# Lecture Notes: Reading a Minibinder Interface One Edit at a Time

Target, a DUF4286 family protein from *Riemerella anatipestifer*: MSILSLTFHCEQGSISEWKTYFKDGIINYHKETLNLKHYIASEVETDRLQEGTNFNLLLIFETIEDRTIFIKNELPNITTEVEKIFSDRVLIFATLLNPTAYNI

Starting binder, a 78-residue minibinder: MLNKKLIKKIEDTLKKLEEIKKELEKNGQKKKAKFVKREMELLEERLDKVDSIDELVELALSVFSVYEFLHQSMVNIN

Folding the sequences together gives this model.
Amino acid sequence: MSILSLTFHCEQGSISEWKTYFKDGIINYHKETLNLKHYIASEVETDRLQEGTNFNLLLIFETIEDRTIFIKNELPNITTEVEKIFSDRVLIFATLLNPTAYNI
Amino acid sequence: MLNKKLIKKIEDTLKKLEEIKKELEKNGQKKKAKFVKREMELLEERLDKVDSIDELVELALSVFSVYEFLHQSMVNIN
């Protein structure tokens, strides 16, 4: 099991539009991805940012190789789609996580 | 009475944020560098205006949280 944590930093003026897109757009995109087993989408409760807010998407893969393939082949498509809709009003940050314990 | 050690730690962490911004600029990630610059400007303005220990602690939490968020993202992807 491996995890790709995507954090979407959203400018204050785009938060409402982003919430709609995040719920409906990104989740629908992932329904068509065969290698994606599970996801958890969250709004960050206390991010202490001076401006804007963060939203998180945990993508859960069976293997590190599956995550690597996703980063190479699918993450650029997500990035391009988000940039096309939101320009620089939404930024994508990625963190690689390797679980040490889980119970699914 | 403001804690000089905590102020020094805040200033040191702001310097690390500047280094992250410069690395983002060097790698052509101008939009992310602009985000870091704006966060730093606002945090530095708060530091200039801080006049209580309670506000200094809240500022420290903000500075450290922004740094940890960015540091984790830079280390794991770059």
């Amino acid at each position: 099991m491996s995890i790709l944590s995507l954090t979407f930093h959203c400018e204050q003026g785009s938060i409402s539009e982003w919430k709609t897109y995040f719920k409906d757009g990104i989740i629908n995109y992932h329904k068509e991805t065969l290698n994606l087993k599970h996801y958890i989408a969250s709004e960050v409760e206390t991010d202490r940012l001076q401006e804007g807010t963060n939203f998180n998407l945990l993508l859960i893969f069976e293997t590190i190789e599956d995550r690597t393939i996703f980063i190479k082949n699918e993450l650029p498509n997500i990035t391009t789609e988000v940039e096309k809709i939101f320009s620089d009003r939404v930024l994508i940050f990625a963190t690689l996580l390797n679980p040490t314990a889980y119970n699914i | 009475m403001l804690n000089k050690k905590l102020i020094k730690k805040i200033e040191d962490t702001l310097k690390k944020l500047e280094e992250i911004k410069k690395e983002l600029e060097k790698n052509g990630q101008k939009k992310k560098a602009k985000f870091v610059k704006r966060e730093m400007e606002l945090l530095e303005e708060r530091l200039d205006k801080v006049d209580s220990i309670d506000e200094l602690v809240e500022l420290a939490l903000s500075v450290f949280s922004v740094y940890e968020f960015l540091h984790q993202s830079m280390v794991n992807i770059n």

Every structure and every binding outcome in these notes was computed, and none was measured at the bench.

The site on the target combined two kinds of surface. One was a strand region with Thr7, His9, Leu91, Phe93, Ala94 and Leu96, greasy around Phe93. The other was a polar loop, Arg48 to Glu51, with one positive charge (Arg48) and one negative (Glu51).

The starting binder met this site mainly with helix 2, helix 3 and the loop after it. On helix 2, binder Phe35 packed against His9, Leu91 and Phe93, while Glu39 used its side chain to hydrogen-bond the backbone of Gln50 and Glu51. On helix 3, Glu58 formed a salt bridge with Arg48, and Phe69 and Leu70 packed on Phe93. Each design below altered the running best, meaning the best design found so far.

## 1. K31P, L61K and S73T

Binder with K31P, L61K and S73T: a stronger predicted hit than the running best, so all three edits were carried forward. Lys31, near the start of helix 2, had paired with target Glu83 and packed on Asp88; Pro31 kept only the packing. On helix 3, Lys61 still packed on Arg48, as Leu61 had, despite the like charges. Thr73, in the loop, held its predecessor's place against Phe93. Binder Ser65 also gained a hydrogen bond to the backbone of Asp47. The contacts do not show which edit helped.

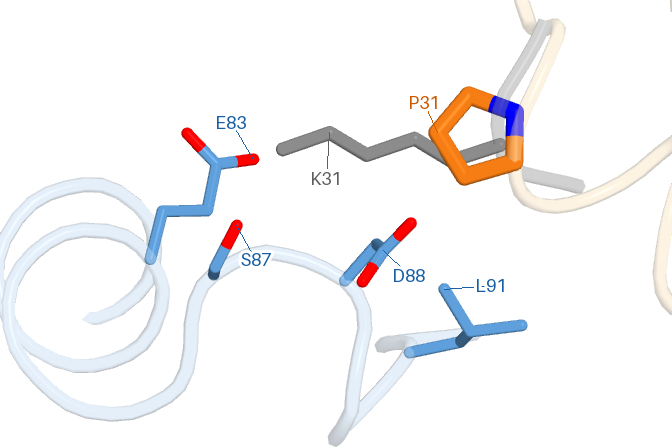
K31P in close-up, with the old side chain in gray, the new one in orange and target residues, including Glu83 and Asp88, in blue. Only one of the repeated predictions is pictured each time, with dashes for its possible hydrogen bonds; some don't hold up in repeat predictions, and the text doesn't count them.

## 2. E39N and S62Y

In the model, E39N and S62Y together rendered the binder far less sticky toward the target, and the running best stayed as it was. Glu39 had packed on Leu49 and Gln50 and hydrogen-bonded the backbone of Gln50 and Glu51. Asn39 kept only a slight touch on Gln50. On helix 3, Tyr62 packed on Arg48 and Gln50, where Ser62 had made little contact. Asparagine's shorter side chain may have cost the backbone bonds, though the two edits were not separated.

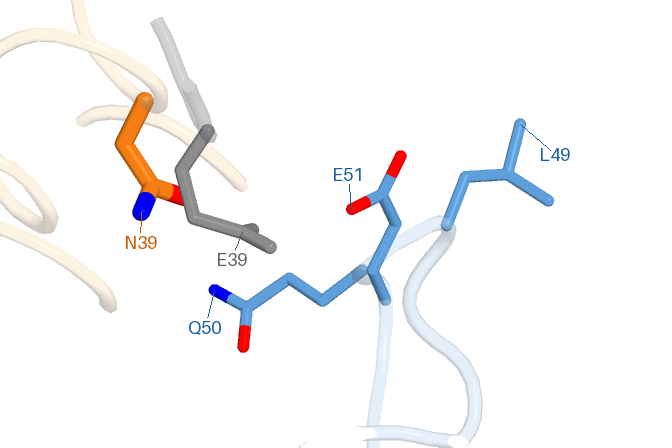
E39N in close-up, with target residues Leu49, Gln50 and Glu51.

## 3. F35Y and S62D

The variant with F35Y and S62D was expected to show stronger binding than the running best, and it took over that role. In the middle of helix 2, Tyr35 still packed on His9 and Leu91 but gave up Phe35's contacts with Leu49 and Phe93. Asp62 packed on Arg48, formed a salt bridge with it and hydrogen-bonded Gln50. Nearby, binder Arg38 lost its contacts with Glu51. A likely contribution is the attraction between Asp62's negative charge and Arg48's positive one, but F35Y arrived at the same time.

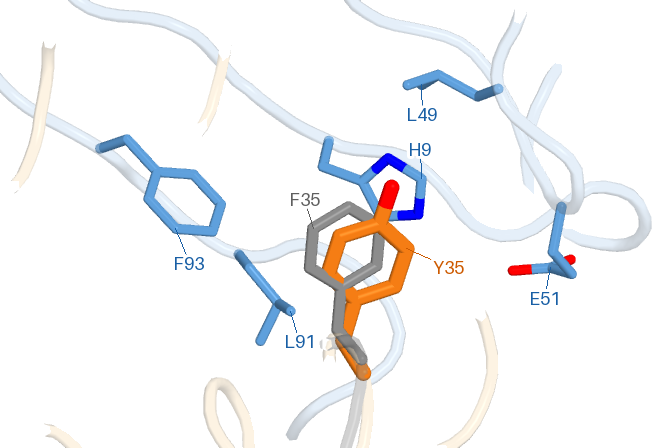
F35Y in close-up, with target residues His9, Leu49, Glu51, Leu91 and Phe93.

## 4. Y35F, R38K and H71F

Relative to the running best, Y35F, R38K and H71F weakened the predicted association with the target, and none was kept. Phe35 regained packing on Leu49 and Phe93 while keeping His9 and Leu91. Lys38 packed on Glu51, where Arg38 had lately had no steady contact. Residue 71, on helix 3, had no steady partner before or after. Binder Val66 lost its packing on Leu49. These contacts, more gained than lost, do not explain the result.

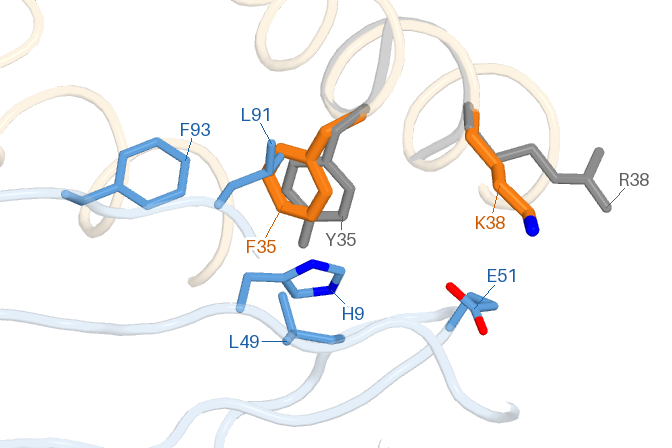
Y35F and R38K in close-up, with target residues including His9, Glu51 and Phe93.

## 5. D62S, F69H and Q72D

When introduced into this binder together, D62S, F69H and Q72D were predicted to impair binding severely, so the running best stood. Ser62 made only slight contact with Arg48 and Gln50, losing the salt bridge and hydrogen bond of Asp62. On helix 3, Phe69 had packed on Thr7, Asn54 and Phe93; His69 kept Thr7 alone. In the loop, residue 72 made little contact with Thr95 either way. One plausible factor is that uncharged serine cannot pair with Arg48, but the edits came as a set.

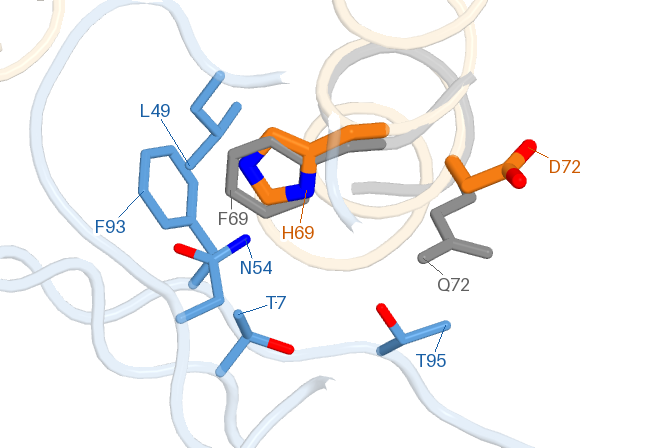
F69H and Q72D in close-up, with target residues including Thr7, Phe93 and Thr95.

## 6. L43W, R46M and F69Q

Binder with L43W, R46M and F69Q: a far weaker predicted hit than the running best, which was retained. The binder also shifted on the target, so its contacts changed broadly. Leu43 had packed on Gln50, but Trp43 made only slight contact with Arg48. Arg46's hydrogen bond to Gln50 gave way to Met46 packing on Leu49. Gln69 kept Phe93 but lost Thr7 and Asn54. Glu39 gave up its bonds to the loop backbone and paired with Arg48 instead. Polar glutamine probably suits the greasy patch less well than phenylalanine, though the shift prevents a clean assignment.

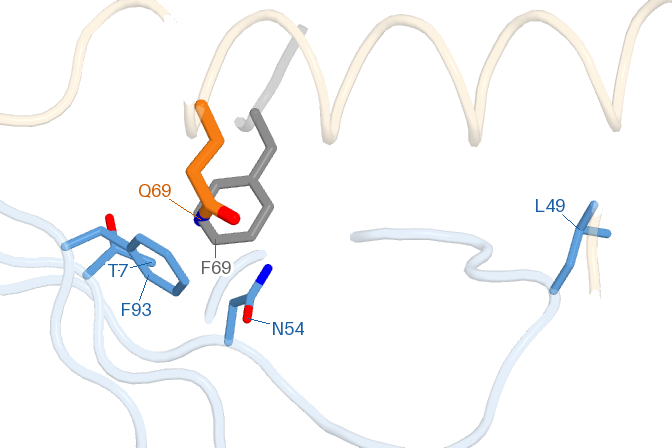
F69Q in close-up, with target residues Thr7, Leu49, Asn54 and Phe93.

## 7. L43V and L70W

With L43V and L70W, the modelled binder became far less sticky toward the target, and neither edit was kept. In the running best, Leu43 on helix 2 packed on Gln50, and Leu70 near the end of helix 3 packed on Phe93. The variant was not placed reliably on the target, so its new contacts cannot be read. Tryptophan's bulk may have been hard to fit where leucine sat, but valine at 43 could equally have mattered.

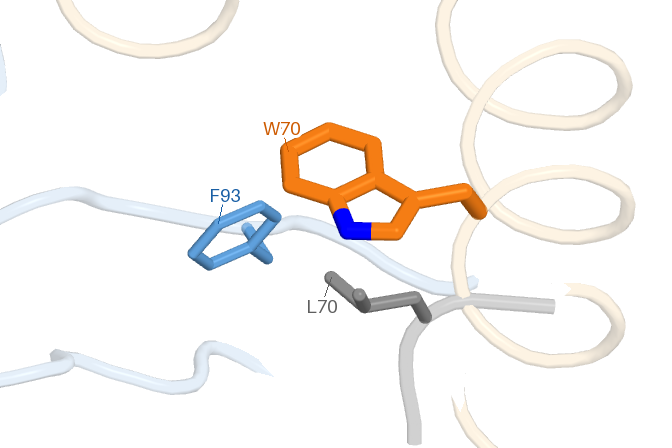
L70W in close-up, with target residue Phe93.

## 8. L24F, E58D and Q72P

The variant with L24F, E58D and Q72P was expected to show stronger binding than the running best, and it became the new one. Leu24, on helix 1, had no steady contact; Phe24 packed on Phe93. Asp58 kept the salt bridge with Arg48 but lost a hydrogen bond made by residue 58's backbone. In the loop, Pro72 packed on Thr95, which Gln72 had only grazed. Elsewhere, Tyr35 gained Phe93, Arg38 paired with Glu51 and Phe69 reached Leu49. Added aromatic surface near Phe93 may have helped, but no single edit can claim the gain.

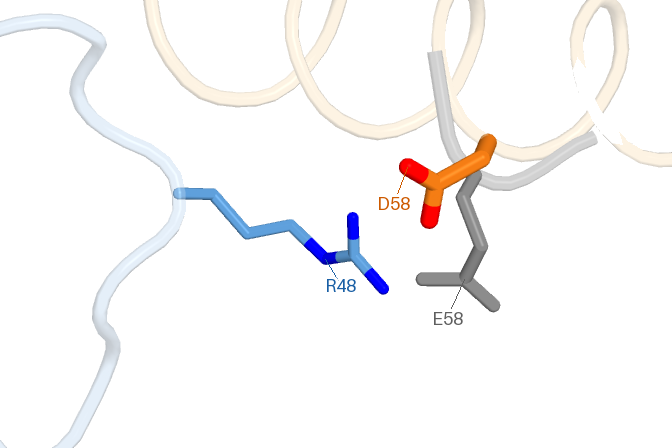
E58D in close-up, with target residue Arg48.

## 9. Y35N, K61W and I77W

Relative to the running best, Y35N, K61W and I77W greatly weakened the predicted association with the target, and all were dropped. Before the change, Tyr35 packed on His9, Leu91 and Phe93; Lys61 lay along Arg48; and Ile77, in the loop, packed on Leu75 and Ala94. The model gave no trustworthy placement afterward. Small, polar asparagine probably could not replace tyrosine's broad ring, although two new tryptophans came with it.

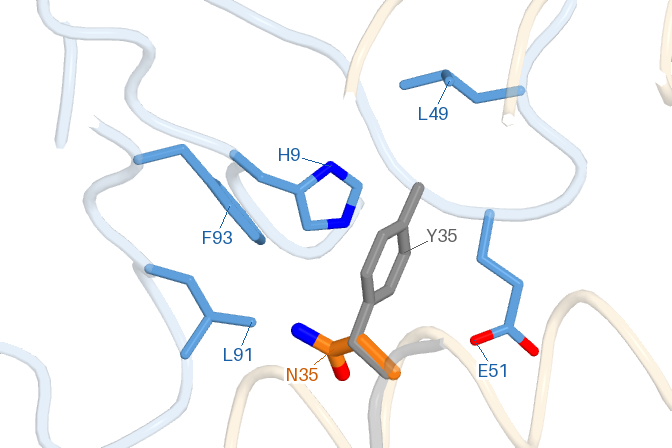
Y35N in close-up, with the variant laid onto the earlier design's pose and target residues including His9, Leu91 and Phe93.

## 10. E39Q, S65E and L70V

When introduced into this binder, E39Q, S65E and L70V were together predicted to impair binding severely, and the running best was unchanged. Glu39 had been hydrogen-bonding the backbone of Gln50 and Glu51, Ser65 packing on Arg48, and Leu70 packing on Phe93. What replaced those contacts is unknown, because the variant's position was uncertain. Glu65 would seem a fair charge match for Arg48, so charge alone does not account for the outcome.

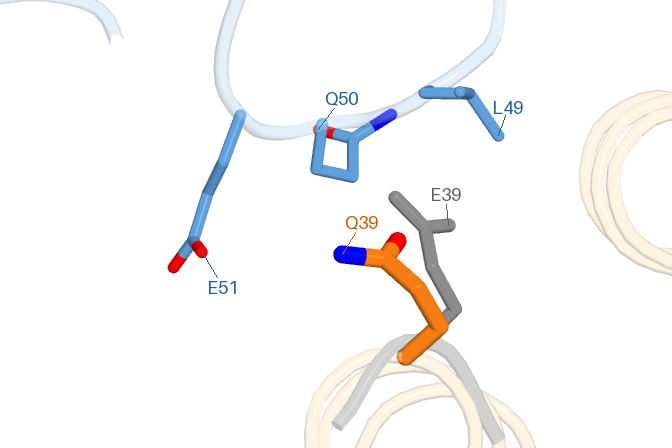
E39Q in close-up, with target residues Leu49, Gln50 and Glu51.

## 11. L43I and S65N

Binder with L43I and S65N: a far weaker predicted hit than the running best, so neither edit was carried forward. Ile43 packed on Leu49 rather than on Gln50. On helix 3, Asn65 grazed Thr46 and lost Ser65's packing on Arg48. Around them, Arg38's salt bridge with Glu51 and Arg46's hydrogen bond to Gln50 disappeared, while Tyr35 and Glu39 gained contacts with Gln50. Isoleucine's different branching may have disturbed the fit on helix 2, but the pair was not split.

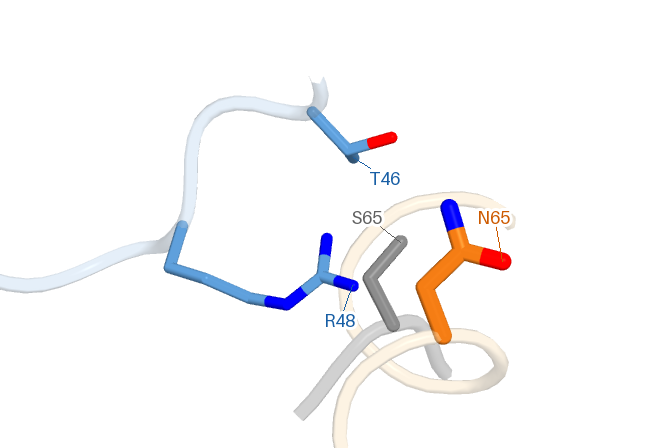
S65N in close-up, with target residues Thr46 and Arg48.

## 12. E39R, L70Q and I77V

In the model, E39R, L70Q and I77V rendered the binder far less sticky toward the target, and the running best held. The contacts at stake were Glu39's bonds to the backbone of Gln50 and Glu51, Leu70's packing on Phe93, and Ile77's packing on Leu75 and Ala94. No dependable arrangement emerged for the variant. Arg39 reversed the charge beside a loop that includes Arg48, a plausible source of repulsion, but the other two edits could also have contributed.

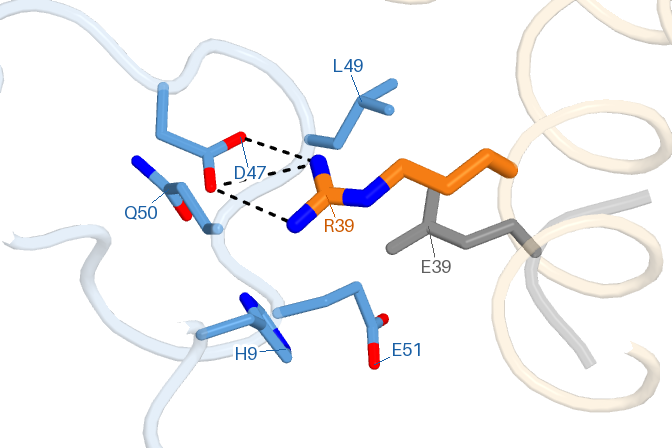
E39R in close-up, with target residues including Asp47, Gln50 and Glu51.

## 13. Y35D, V66T and I77Q

The variant with Y35D, V66T and I77Q was expected to show far weaker binding than the running best, and it was set aside. Tyr35 had packed on His9, Leu91 and Phe93, and Ile77 on Leu75 and Ala94; Val66, on helix 3, had only grazed Arg48 and Leu49. The new contacts could not be established. A charged aspartate is probably a poor replacement for an aromatic ring beside Leu91 and Phe93, though the loss may have been shared.

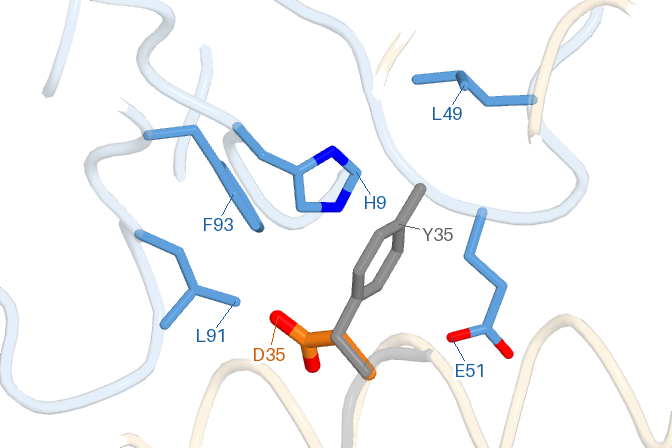
Y35D in close-up, with the variant laid onto the earlier design's pose and target residues including His9, Leu91 and Phe93.

## 14. L42F and L43N

Relative to the running best, L42F and L43N weakened the predicted association with the target, and both were left behind. These neighbors on helix 2 both faced Gln50. Phe42 packed there as Leu42 had, while Asn43 exchanged packing for a hydrogen bond. Other contacts fell away: Tyr35 with Phe93, Glu39 with the backbone of Glu51, and Arg46 with Gln50. The local hydrogen bond perhaps did not repay those losses.

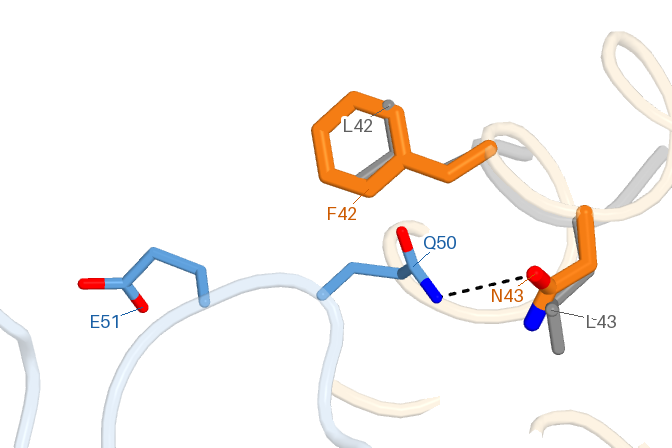
L42F and L43N in close-up, with target residues Gln50 and Glu51.

## 15. P31K, Y35F and L43F

When introduced into this binder, P31K, Y35F and L43F were together predicted to impair binding severely, and the running best remained. Lys31 recovered the salt bridge with Glu83 and still packed on Asp88. Phe35 touched the same three residues as Tyr35, and Phe43 still packed on Gln50. Farther away, Asp62 lost its hydrogen bond to Gln50, and Phe69 its packing on Leu49. Such modest changes do not explain so large a drop.

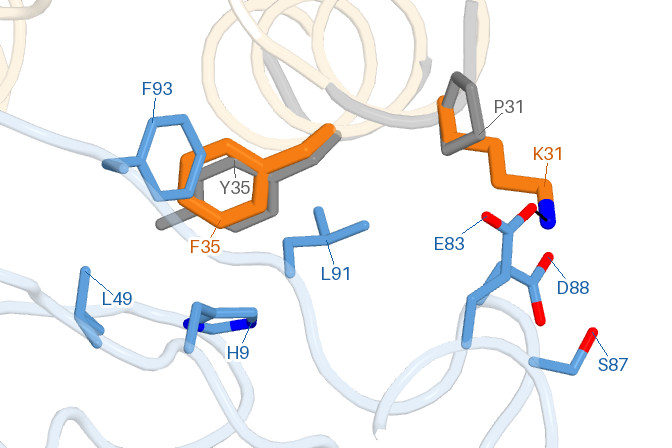
Y35F and P31K in close-up, with target residues including His9, Glu83, Asp88 and Phe93.

## 16. L43F, D62S and F69V

Binder with L43F, D62S and F69V: a far weaker predicted hit than the running best, which was kept. Phe43 again packed on Gln50. Ser62 hydrogen-bonded the backbone of Arg48 but lost Asp62's salt bridge. Val69 held Thr7 and Phe93 but let go of Leu49 and Asn54. Glu39's side chain also lost its bonds to the loop backbone. Valine's smaller surface may explain the narrower reach at 69, but not necessarily the whole decline.

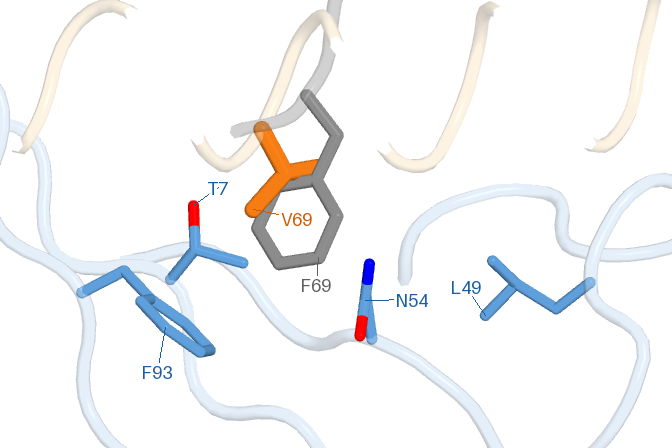
F69V in close-up, with target residues Thr7, Leu49, Asn54 and Phe93.

## 17. D62N and S65L

In the model, D62N and S65L rendered the binder far less sticky toward the target, and neither was adopted. Asn62 still packed on Arg48 and hydrogen-bonded it, but the salt bridge and the bond to Gln50 were gone. Leu65 packed on Arg48, as Ser65 had. The lost negative charge at 62 is a reasonable suspect, though S65L was never tested apart from it.

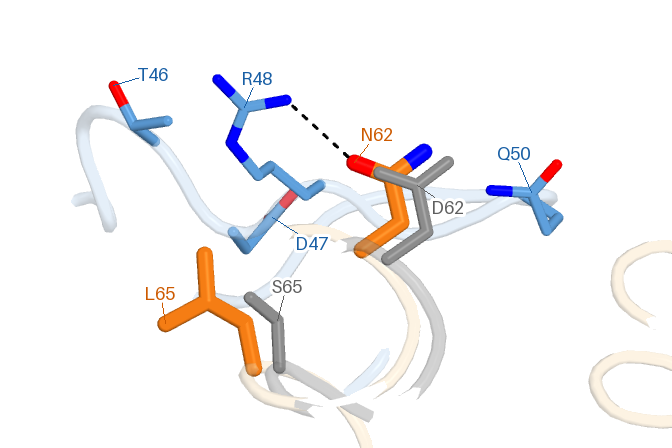
D62N and S65L in close-up, with target residues including Arg48 and Gln50.

## The best design

The overall best was the design from section 8, predicted to bind far better than the starting binder. It carried L24F, K31P, F35Y, E58D, L61K, S62D, Q72P and S73T.

Final binder: MLNKKLIKKIEDTLKKLEEIKKEFEKNGQKPKAKYVKREMELLEERLDKVDSIDELVDLAKDVFSVYEFLHPTMVNIN

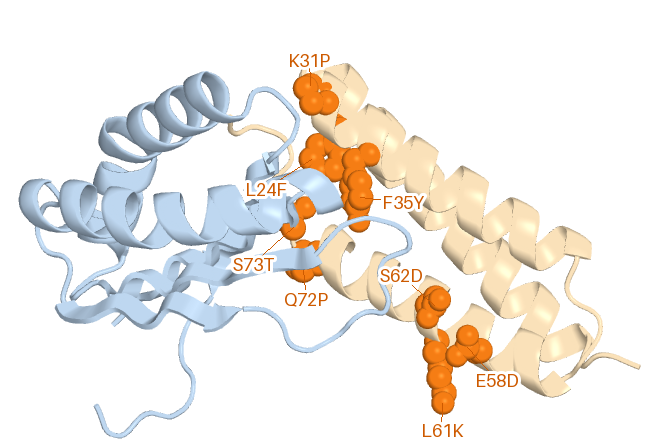
The whole final complex, with the target in pale blue, the binder in pale orange and the side chains that differ from the start as orange spheres.

## What this target wants from a binder

The predictions favor a binder that serves both halves of the site. Around Arg48, they favor negative charge: Asp58 and Asp62 both paired with it, and every design that replaced Asp62 fared far worse. Against the backbone of Gln50 and Glu51, they favor Glu39; asparagine, glutamine and arginine all accompanied large losses.

Around Phe93, they favor broad, greasy side chains: Phe24, Tyr35, Phe69 and Leu70. At 35, tyrosine was favored over phenylalanine, and small polar or charged replacements appeared in much weaker designs. At 69, histidine, glutamine and valine all did too. Leu43, Ser65 and Ile77 also seem best left alone, since every design that changed them lost ground, even when the new residue was similar. Pro31, Lys61, Pro72 and Thr73 belong to the favored set, but their individual value is unproven.

What to avoid, then, is removing the negative charge facing Arg48, shrinking the aromatic surface near Phe93, or judging an edit by its contact list alone. Because edits always came in groups, these are preferences to test one at a time, not settled rules.